# A minibinder against single-stranded DNA-binding protein

The surface that the binder covered on single-stranded DNA-binding protein comprised a helix, a neighbouring strand and the loops at either end of that strand. It offered nonpolar side chains, a few charges and exposed backbone. The 87-residue minibinder faced it with helices 1 and 3.

Target sequence: MMADLNRVTLLGRLGADPEIRSTQGGEKVATFRIATSEQWKDRDSGEKKERTEWHTVVAWGNLALIAEKWLAKGRRVYVEGPQRTRKWQDQAGHDRYSTEVVLSGFGSRLDVIDWPEGQGGGASRGQDEAYGGGNIPPGPSGGNFDDEIPF

Starting binder: SSEEFERRFNELLQGFFRVMALIEGGGDPAEILRLAERGYREVRELARLAEESGDDSEAMQEAMNFLALLERQARVMMAHFRRKVRQ

Backbone model:
Amino acid sequence: MMADLNRVTLLGRLGADPEIRSTQGGEKVATFRIATSEQWKDRDSGEKKERTEWHTVVAWGNLALIAEKWLAKGRRVYVEGPQRTRKWQDQAGHDRYSTEVVLSGFGSRLDVIDWPEGQGGGASRGQDEAYGGGNIPPGPSGGNFDDEIPF
Amino acid sequence: SSEEFERRFNELLQGFFRVMALIEGGGDPAEILRLAERGYREVRELARLAEESGDDSEAMQEAMNFLALLERQARVMMAHFRRKVRQ
């Protein structure tokens, strides 16, 4: 019987190509950020307003392979997985916290919503463009993912 | 968890990467459709075999989750390219 529920669902667009890494055991890990936006009209001014939130997503194993091959800057995706907060230290020794949606194993989903169709000369928008969203924390590396989370 | 299951799973994965590359390159819709339909049939067969195996390992659960992803993508691809082939 399940005790609690931890599930985040997001539908949005990538800000940059995914960052791909491998653990020492050879498992692929993909890290990317999804932008989700809300739009409304300001009741006072009548102006159209927009709020954009950025979400860090970490995909493991076969889902990392899908991210590597099928995701690119601007691609619209749906993801579903638990939210986790990871503690790490920057180069100055300060504690930093990263909240991530983790896609691995049972109950995780990653769906590509649109596909690039075109005559872009076969060029992929996944070429080495800068990552969007600025300061993306280092992805988990070494060992199992569970070993690096305090939970 | 036979070696044959793993081989077929890997071949299926490479087939879907090929389909995506054809889509990105503006490939022939009829060829894309045929390959997507072939992939869909293999996804369903491997999903059936995985379910019938009774294997509840983490690796098999990940494979089944991945097969579900591929099935959803294949259905969307087939619907889209069936319309393009008929135009």

All structures were computed, and the effect of each change was inferred from those predictions rather than measured. Each variant was made from the current lead, the best design up to that point.

## The target's strand and its surroundings

Changing Ile23 to Arg, in binder helix 1, was expected to hurt. The isoleucine had rested against target Trp115, whereas the variant could not be placed reliably. A charged group may be a poor substitute for that nonpolar contact.

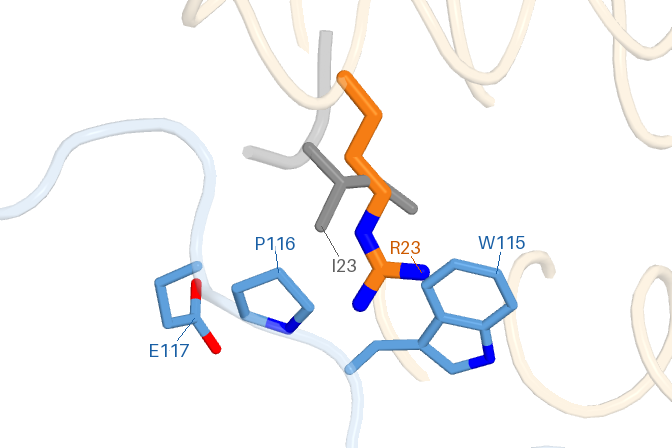
Ile23 to Arg beside target Trp115, Pro116 and Glu117, with the old side chain gray, the new one orange and target residues blue. Only one of the repeated predictions is pictured each time, with dashes for its possible hydrogen bonds; some don't hold up in repeat predictions, and the text doesn't count them.

With Leu69 to Asn, in helix 3, the design was predicted to bind better. Leucine had packed against target Ile66 and Leu110; asparagine touched target Leu63 and hydrogen-bonded to the backbone of Ser108 and Leu110. Binder Asn65 also gained a bond to the backbone of target Gly107. An amide can both donate and accept hydrogen bonds, which probably suited this exposed backbone. The variant became the current lead.

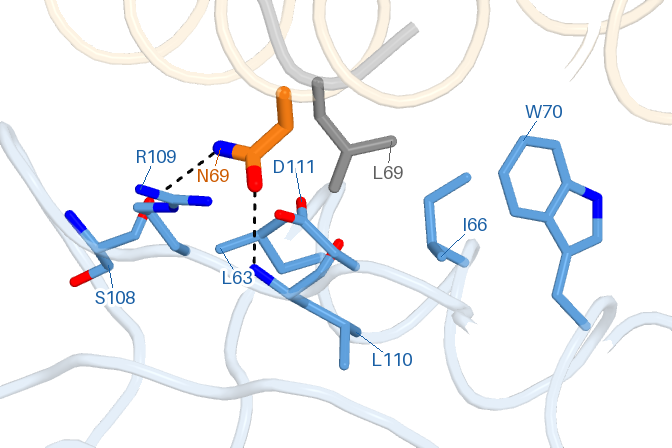
Leu69 to Asn among target Leu63, Ile66, Ser108 and Leu110.

Phe66 to Asn, in helix 3, left the modelled interaction about the same and was not kept. The ring had covered target Asn62, Leu63 and Ile66, while asparagine only grazed the first two. Binder Phe9 and Leu13 picked up contacts with target Asn62 and Ile66, respectively, perhaps compensating.

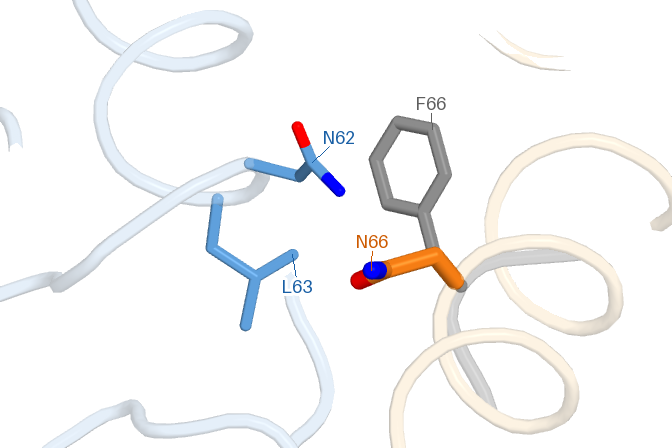
Phe66 to Asn near target Asn62 and Leu63, with the old binder laid onto the new pose.

Next door, Asn65 to Gln was predicted to destabilize the complex greatly. Asparagine had bonded to the backbone of target Gly105, Gly107 and Ser108, but glutamine merely brushed that loop, and binder Asn69 lost its bond to target Ser108. Both side chains end in an amide, so the extra methylene probably spoiled the geometry.

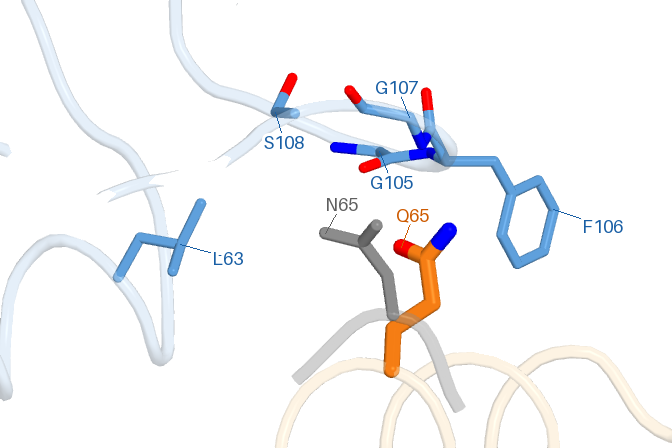
Asn65 to Gln at the target loop from Gly105 to Ser108.

## Along the binder's contact helices

A variant combining Leu13 to Met, Phe17 to Leu and Glu24 to Asp, all in helix 1, was expected to be a weaker binder. Methionine packed against target Asn62 and Leu65, previously only lightly touched, and the new leucine retained contact with target Leu65 and Lys69. Position 24 exchanged packing on target Pro116 for a salt bridge with Arg75. These contacts did not explain the decline, and no single change could be blamed.

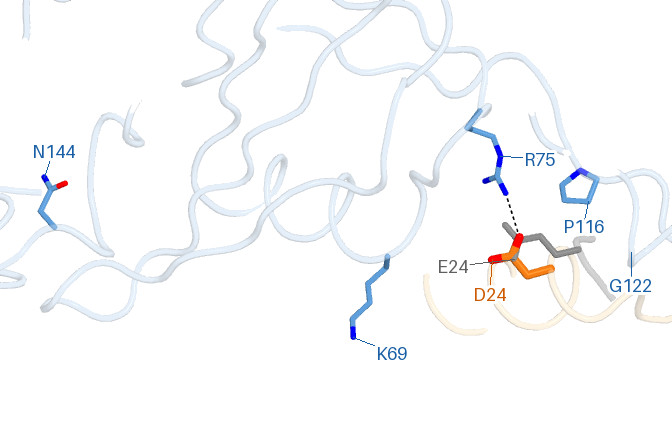
Glu24 to Asp with target Lys69, Arg75 and Pro116.

Phe16 to Gly in helix 1, together with Phe66 to Tyr and Arg72 to Met in helix 3, made the modelled interaction much weaker. In the current lead, the phenylalanines lay against the target helix, the first on Trp70, and the arginine formed a salt bridge with target Asp111. No dependable arrangement emerged for the variant. Lost packing, lost charge or glycine's tendency to loosen helices could each have contributed.

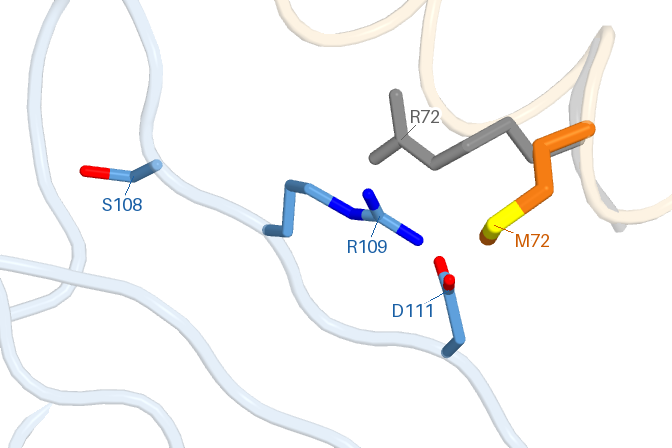
Arg72 to Met near target Arg109 and Asp111, with the variant laid onto the earlier design's pose.

On its own, Arg72 to Asp was predicted to bind far worse. The arginine sat against target Arg109, a like charge, so an acid might seem attractive there. However, reversing the charge would also replace the salt bridge to target Asp111 with repulsion. The variant's position was too uncertain to confirm this.

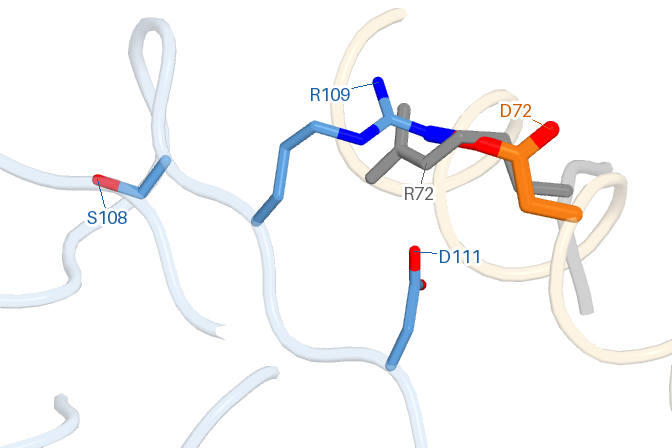
Arg72 to Asp beside target Ser108, Arg109 and Asp111.

Further along helix 3, Met77 to Tyr was expected to hurt badly. Methionine had lain against target Trp115, and the variant had no trustworthy placement. Tyrosine's particular shape or its hydroxyl may have fitted poorly, but no contacts were available to settle the question.

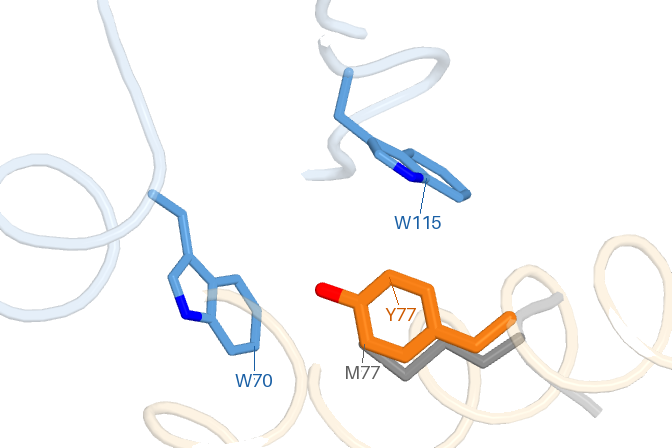
Met77 to Tyr with target Trp70 and Trp115.

The modelled interaction became much weaker on changing Arg72 to Tyr. The variant's binding arrangement was unresolved. A ring could in principle stack on target Arg109, but tyrosine cannot supply the positive charge that had paired with target Asp111.

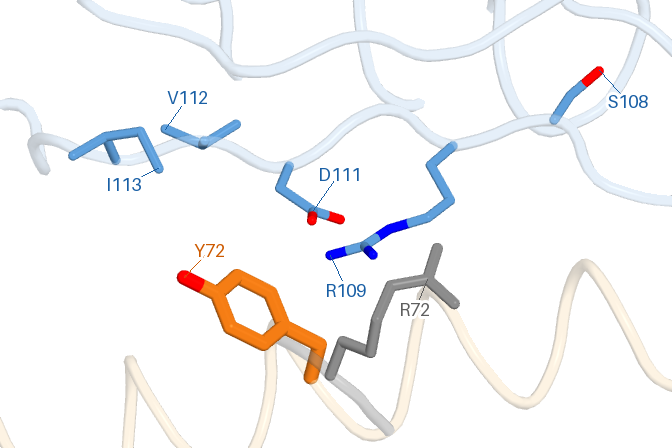
Arg72 to Tyr along the target strand, including Arg109, Asp111 and Ile113.

Lengthening Asn69 to Gln was predicted to destabilize the complex. Glutamine kept the backbone bond to target Leu110 but not that to Ser108, and binder Asn65 lost its bonds to target Gly107 and Ser108. Despite added packing elsewhere, the longer amide seemed to disturb a network shared by the two asparagines.

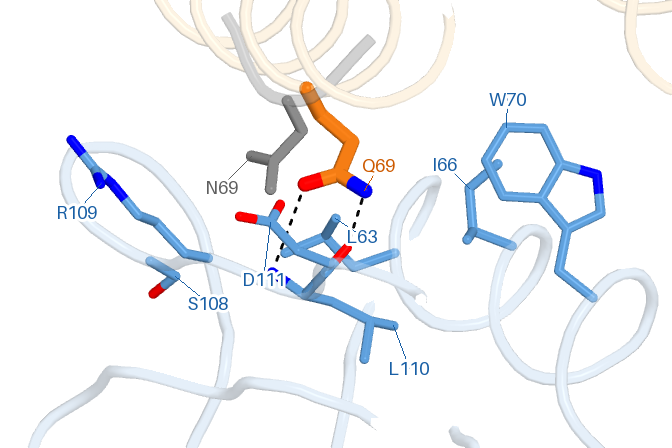
Asn69 to Gln with target Leu63, Ser108 and Leu110.

## The rim and the strand

Lys84 to Asn, near the end of helix 3, made little difference to predicted binding and was not carried forward. The salt bridge to target Glu117 gave way to hydrogen bonds with that residue's side chain and backbone, while binder His80 lost its own bond to it. One set of polar contacts apparently stood in for another.

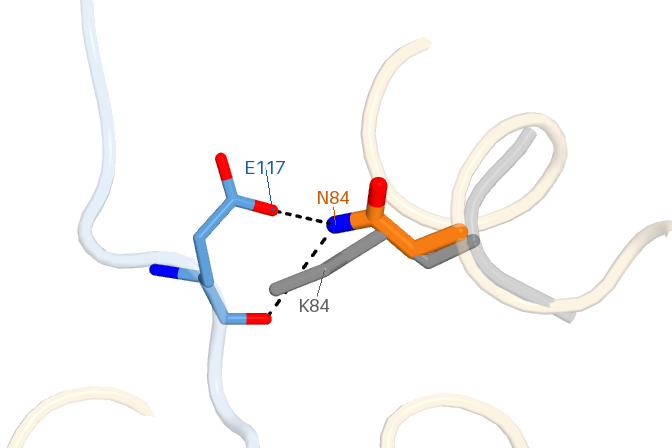
Lys84 to Asn beside target Glu117, with the old binder laid onto the new pose.

Arg18 to Met, in helix 1, was expected neither to help nor to hurt. Arginine had no consistent partner, whereas methionine met Glu148 and Ile149 in the target's tail. Other helix 1 residues also gained tail contacts, but binder Phe16 lost target Trp70. The new contacts brought no net predicted gain, and the current lead stayed.

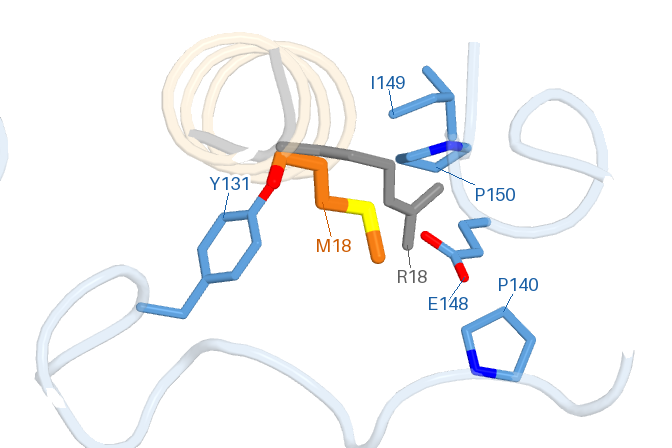
Arg18 to Met near target Glu148, Ile149 and Pro150, with the old binder laid onto the new pose.

The variant carrying Arg72 to Gln was expected to be a far weaker binder. It could not be positioned with confidence. Glutamine is long and polar but neutral, which again suggested that the charge facing target Asp111 mattered.

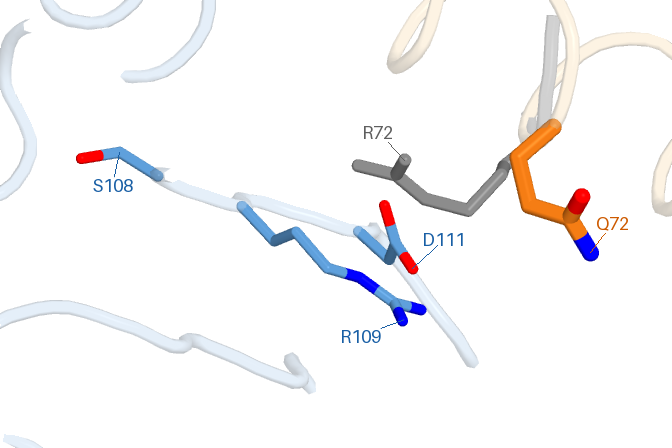
Arg72 to Gln near target Arg109 and Asp111, with the variant laid onto the earlier design's pose.

## The target's helix and the adjoining strand

Together, Phe16 to Met, Phe66 to Asp and Met77 to Trp were predicted to stabilize the complex greatly. Methionine preserved the contact with target Trp70. Aspartate gave up the ring's broader packing and hydrogen-bonded to target Asn62, while tryptophan reached target Trp70 as well as Trp115. Binder Leu13 and Leu70 gained contacts with target Ile66 and Trp70, respectively. Aromatic packing and a polar partner for the target asparagine were both plausible contributors, but no change was tested alone. All three joined binder Asn69 in the current lead.

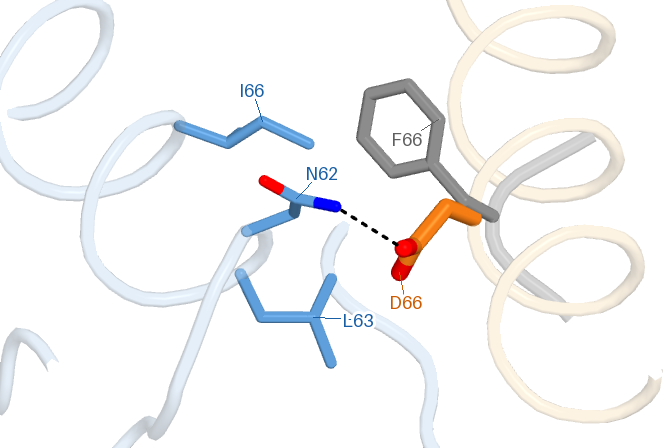
Phe66 to Asp with target Asn62, Leu63 and Ile66.

In helix 1, Phe17 to Tyr made the modelled interaction weaker. Both rings touched target Leu65, Ile66, Lys69 and Trp70, so the contacts offered no explanation. Possibly the added hydroxyl lost access to water without finding a partner.

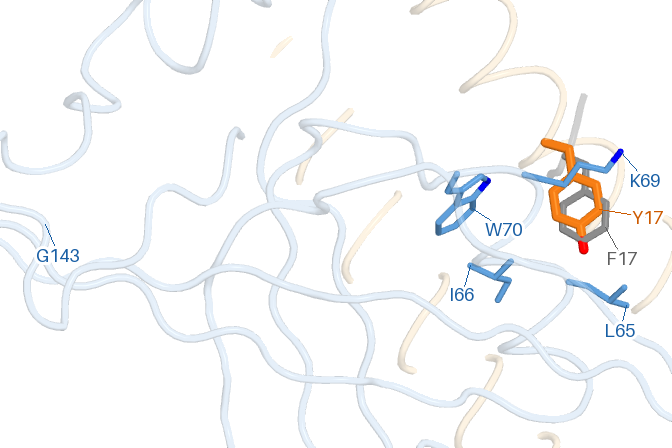
Phe17 to Tyr against target Leu65, Ile66, Lys69 and Trp70.

A variant with Gly15 to Ser and Gly25 to Ala in helix 1, plus Asn69 to Ser in helix 3, was predicted to bind worse. Position 15 still had no lasting contact, and the alanine only skimmed target Gly118. Serine at 69 lacked the backbone bonds to target Ser108 and Leu110, and the binder shifted. Its shorter reach was a plausible cause, though not an isolated one.

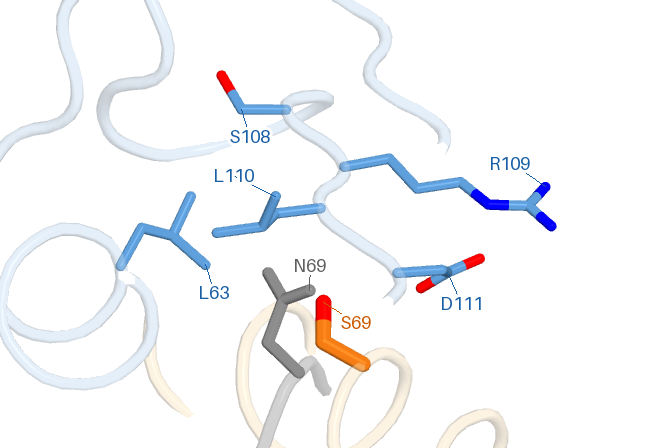
Asn69 to Ser with target Leu63, Ser108, Leu110 and Asp111.

Phe17 to Leu, this time alone, was expected to help. Leucine kept the contacts with target Leu65, Ile66 and Lys69 but not Trp70, which gained a hydrogen bond to the backbone of binder Met16. Binder Leu13 also reached target Asn62. The smaller side chain may have let helix 1 settle more comfortably, and the variant became the current lead. The same change had appeared in an unfavorable trio on an earlier lead, so a group's outcome need not apply to each member.

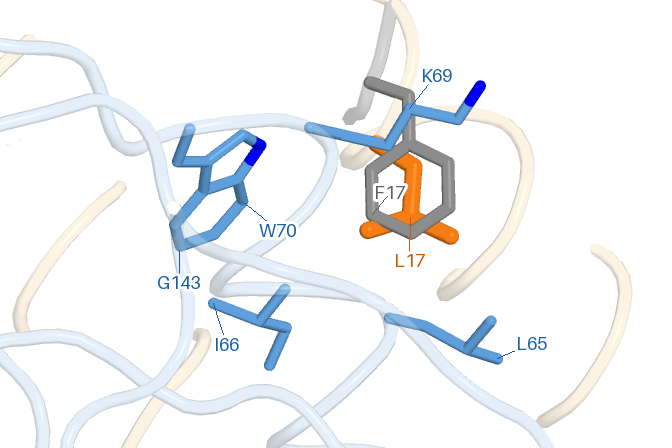
Phe17 to Leu against target Leu65, Ile66, Lys69 and Trp70.

Repeated on this lead, Arg72 to Gln was predicted to destabilize the complex. Glutamine still touched target Asp111, but the salt bridge and this position's packing against target Arg109 were gone. The penalty was smaller than before, perhaps because the rest of the interface now held the binder in place.

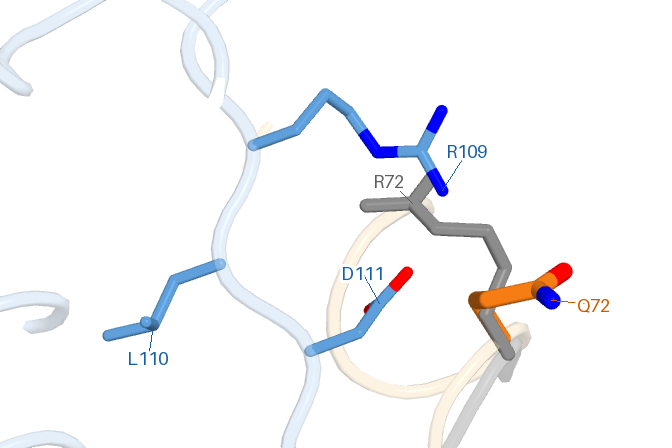
Arg72 to Gln beside target Arg109, Leu110 and Asp111.

## The whole interface

The best design carried Phe16 to Met, Phe17 to Leu, Phe66 to Asp, Leu69 to Asn and Met77 to Trp, and was expected to be a far stronger binder than the start.

Final binder: SSEEFERRFNELLQGMLRVMALIEGGGDPAEILRLAERGYREVRELARLAEESGDDSEAMQEAMNDLANLERQARVWMAHFRRKVRQ

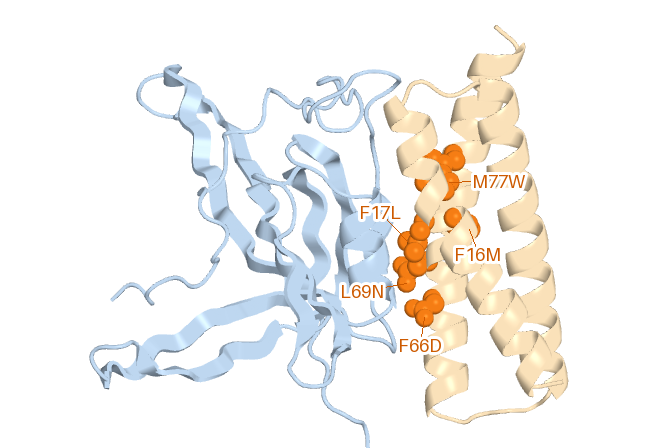
The final complex, with the target pale blue, the binder pale orange and side chains that differ from the start as orange spheres.

Along the target's strand and the loop before it, the predictions favored precise polar chemistry: asparagines at binder positions 65 and 69 to bond with exposed backbone, and arginine at 72 to pair with target Asp111. Over the target's helix and tryptophans they favored mostly nonpolar binder residues, with leucine at 17, isoleucine at 23 and, as a group, methionine at 16, tryptophan at 77 and a polar aspartate at 66. Binder positions 18 and 84 tolerated the changes tried.

The predictions argued against lengthening either asparagine, removing or reversing the charge at 72, putting arginine at 23, or placing tyrosine at 17 or 77.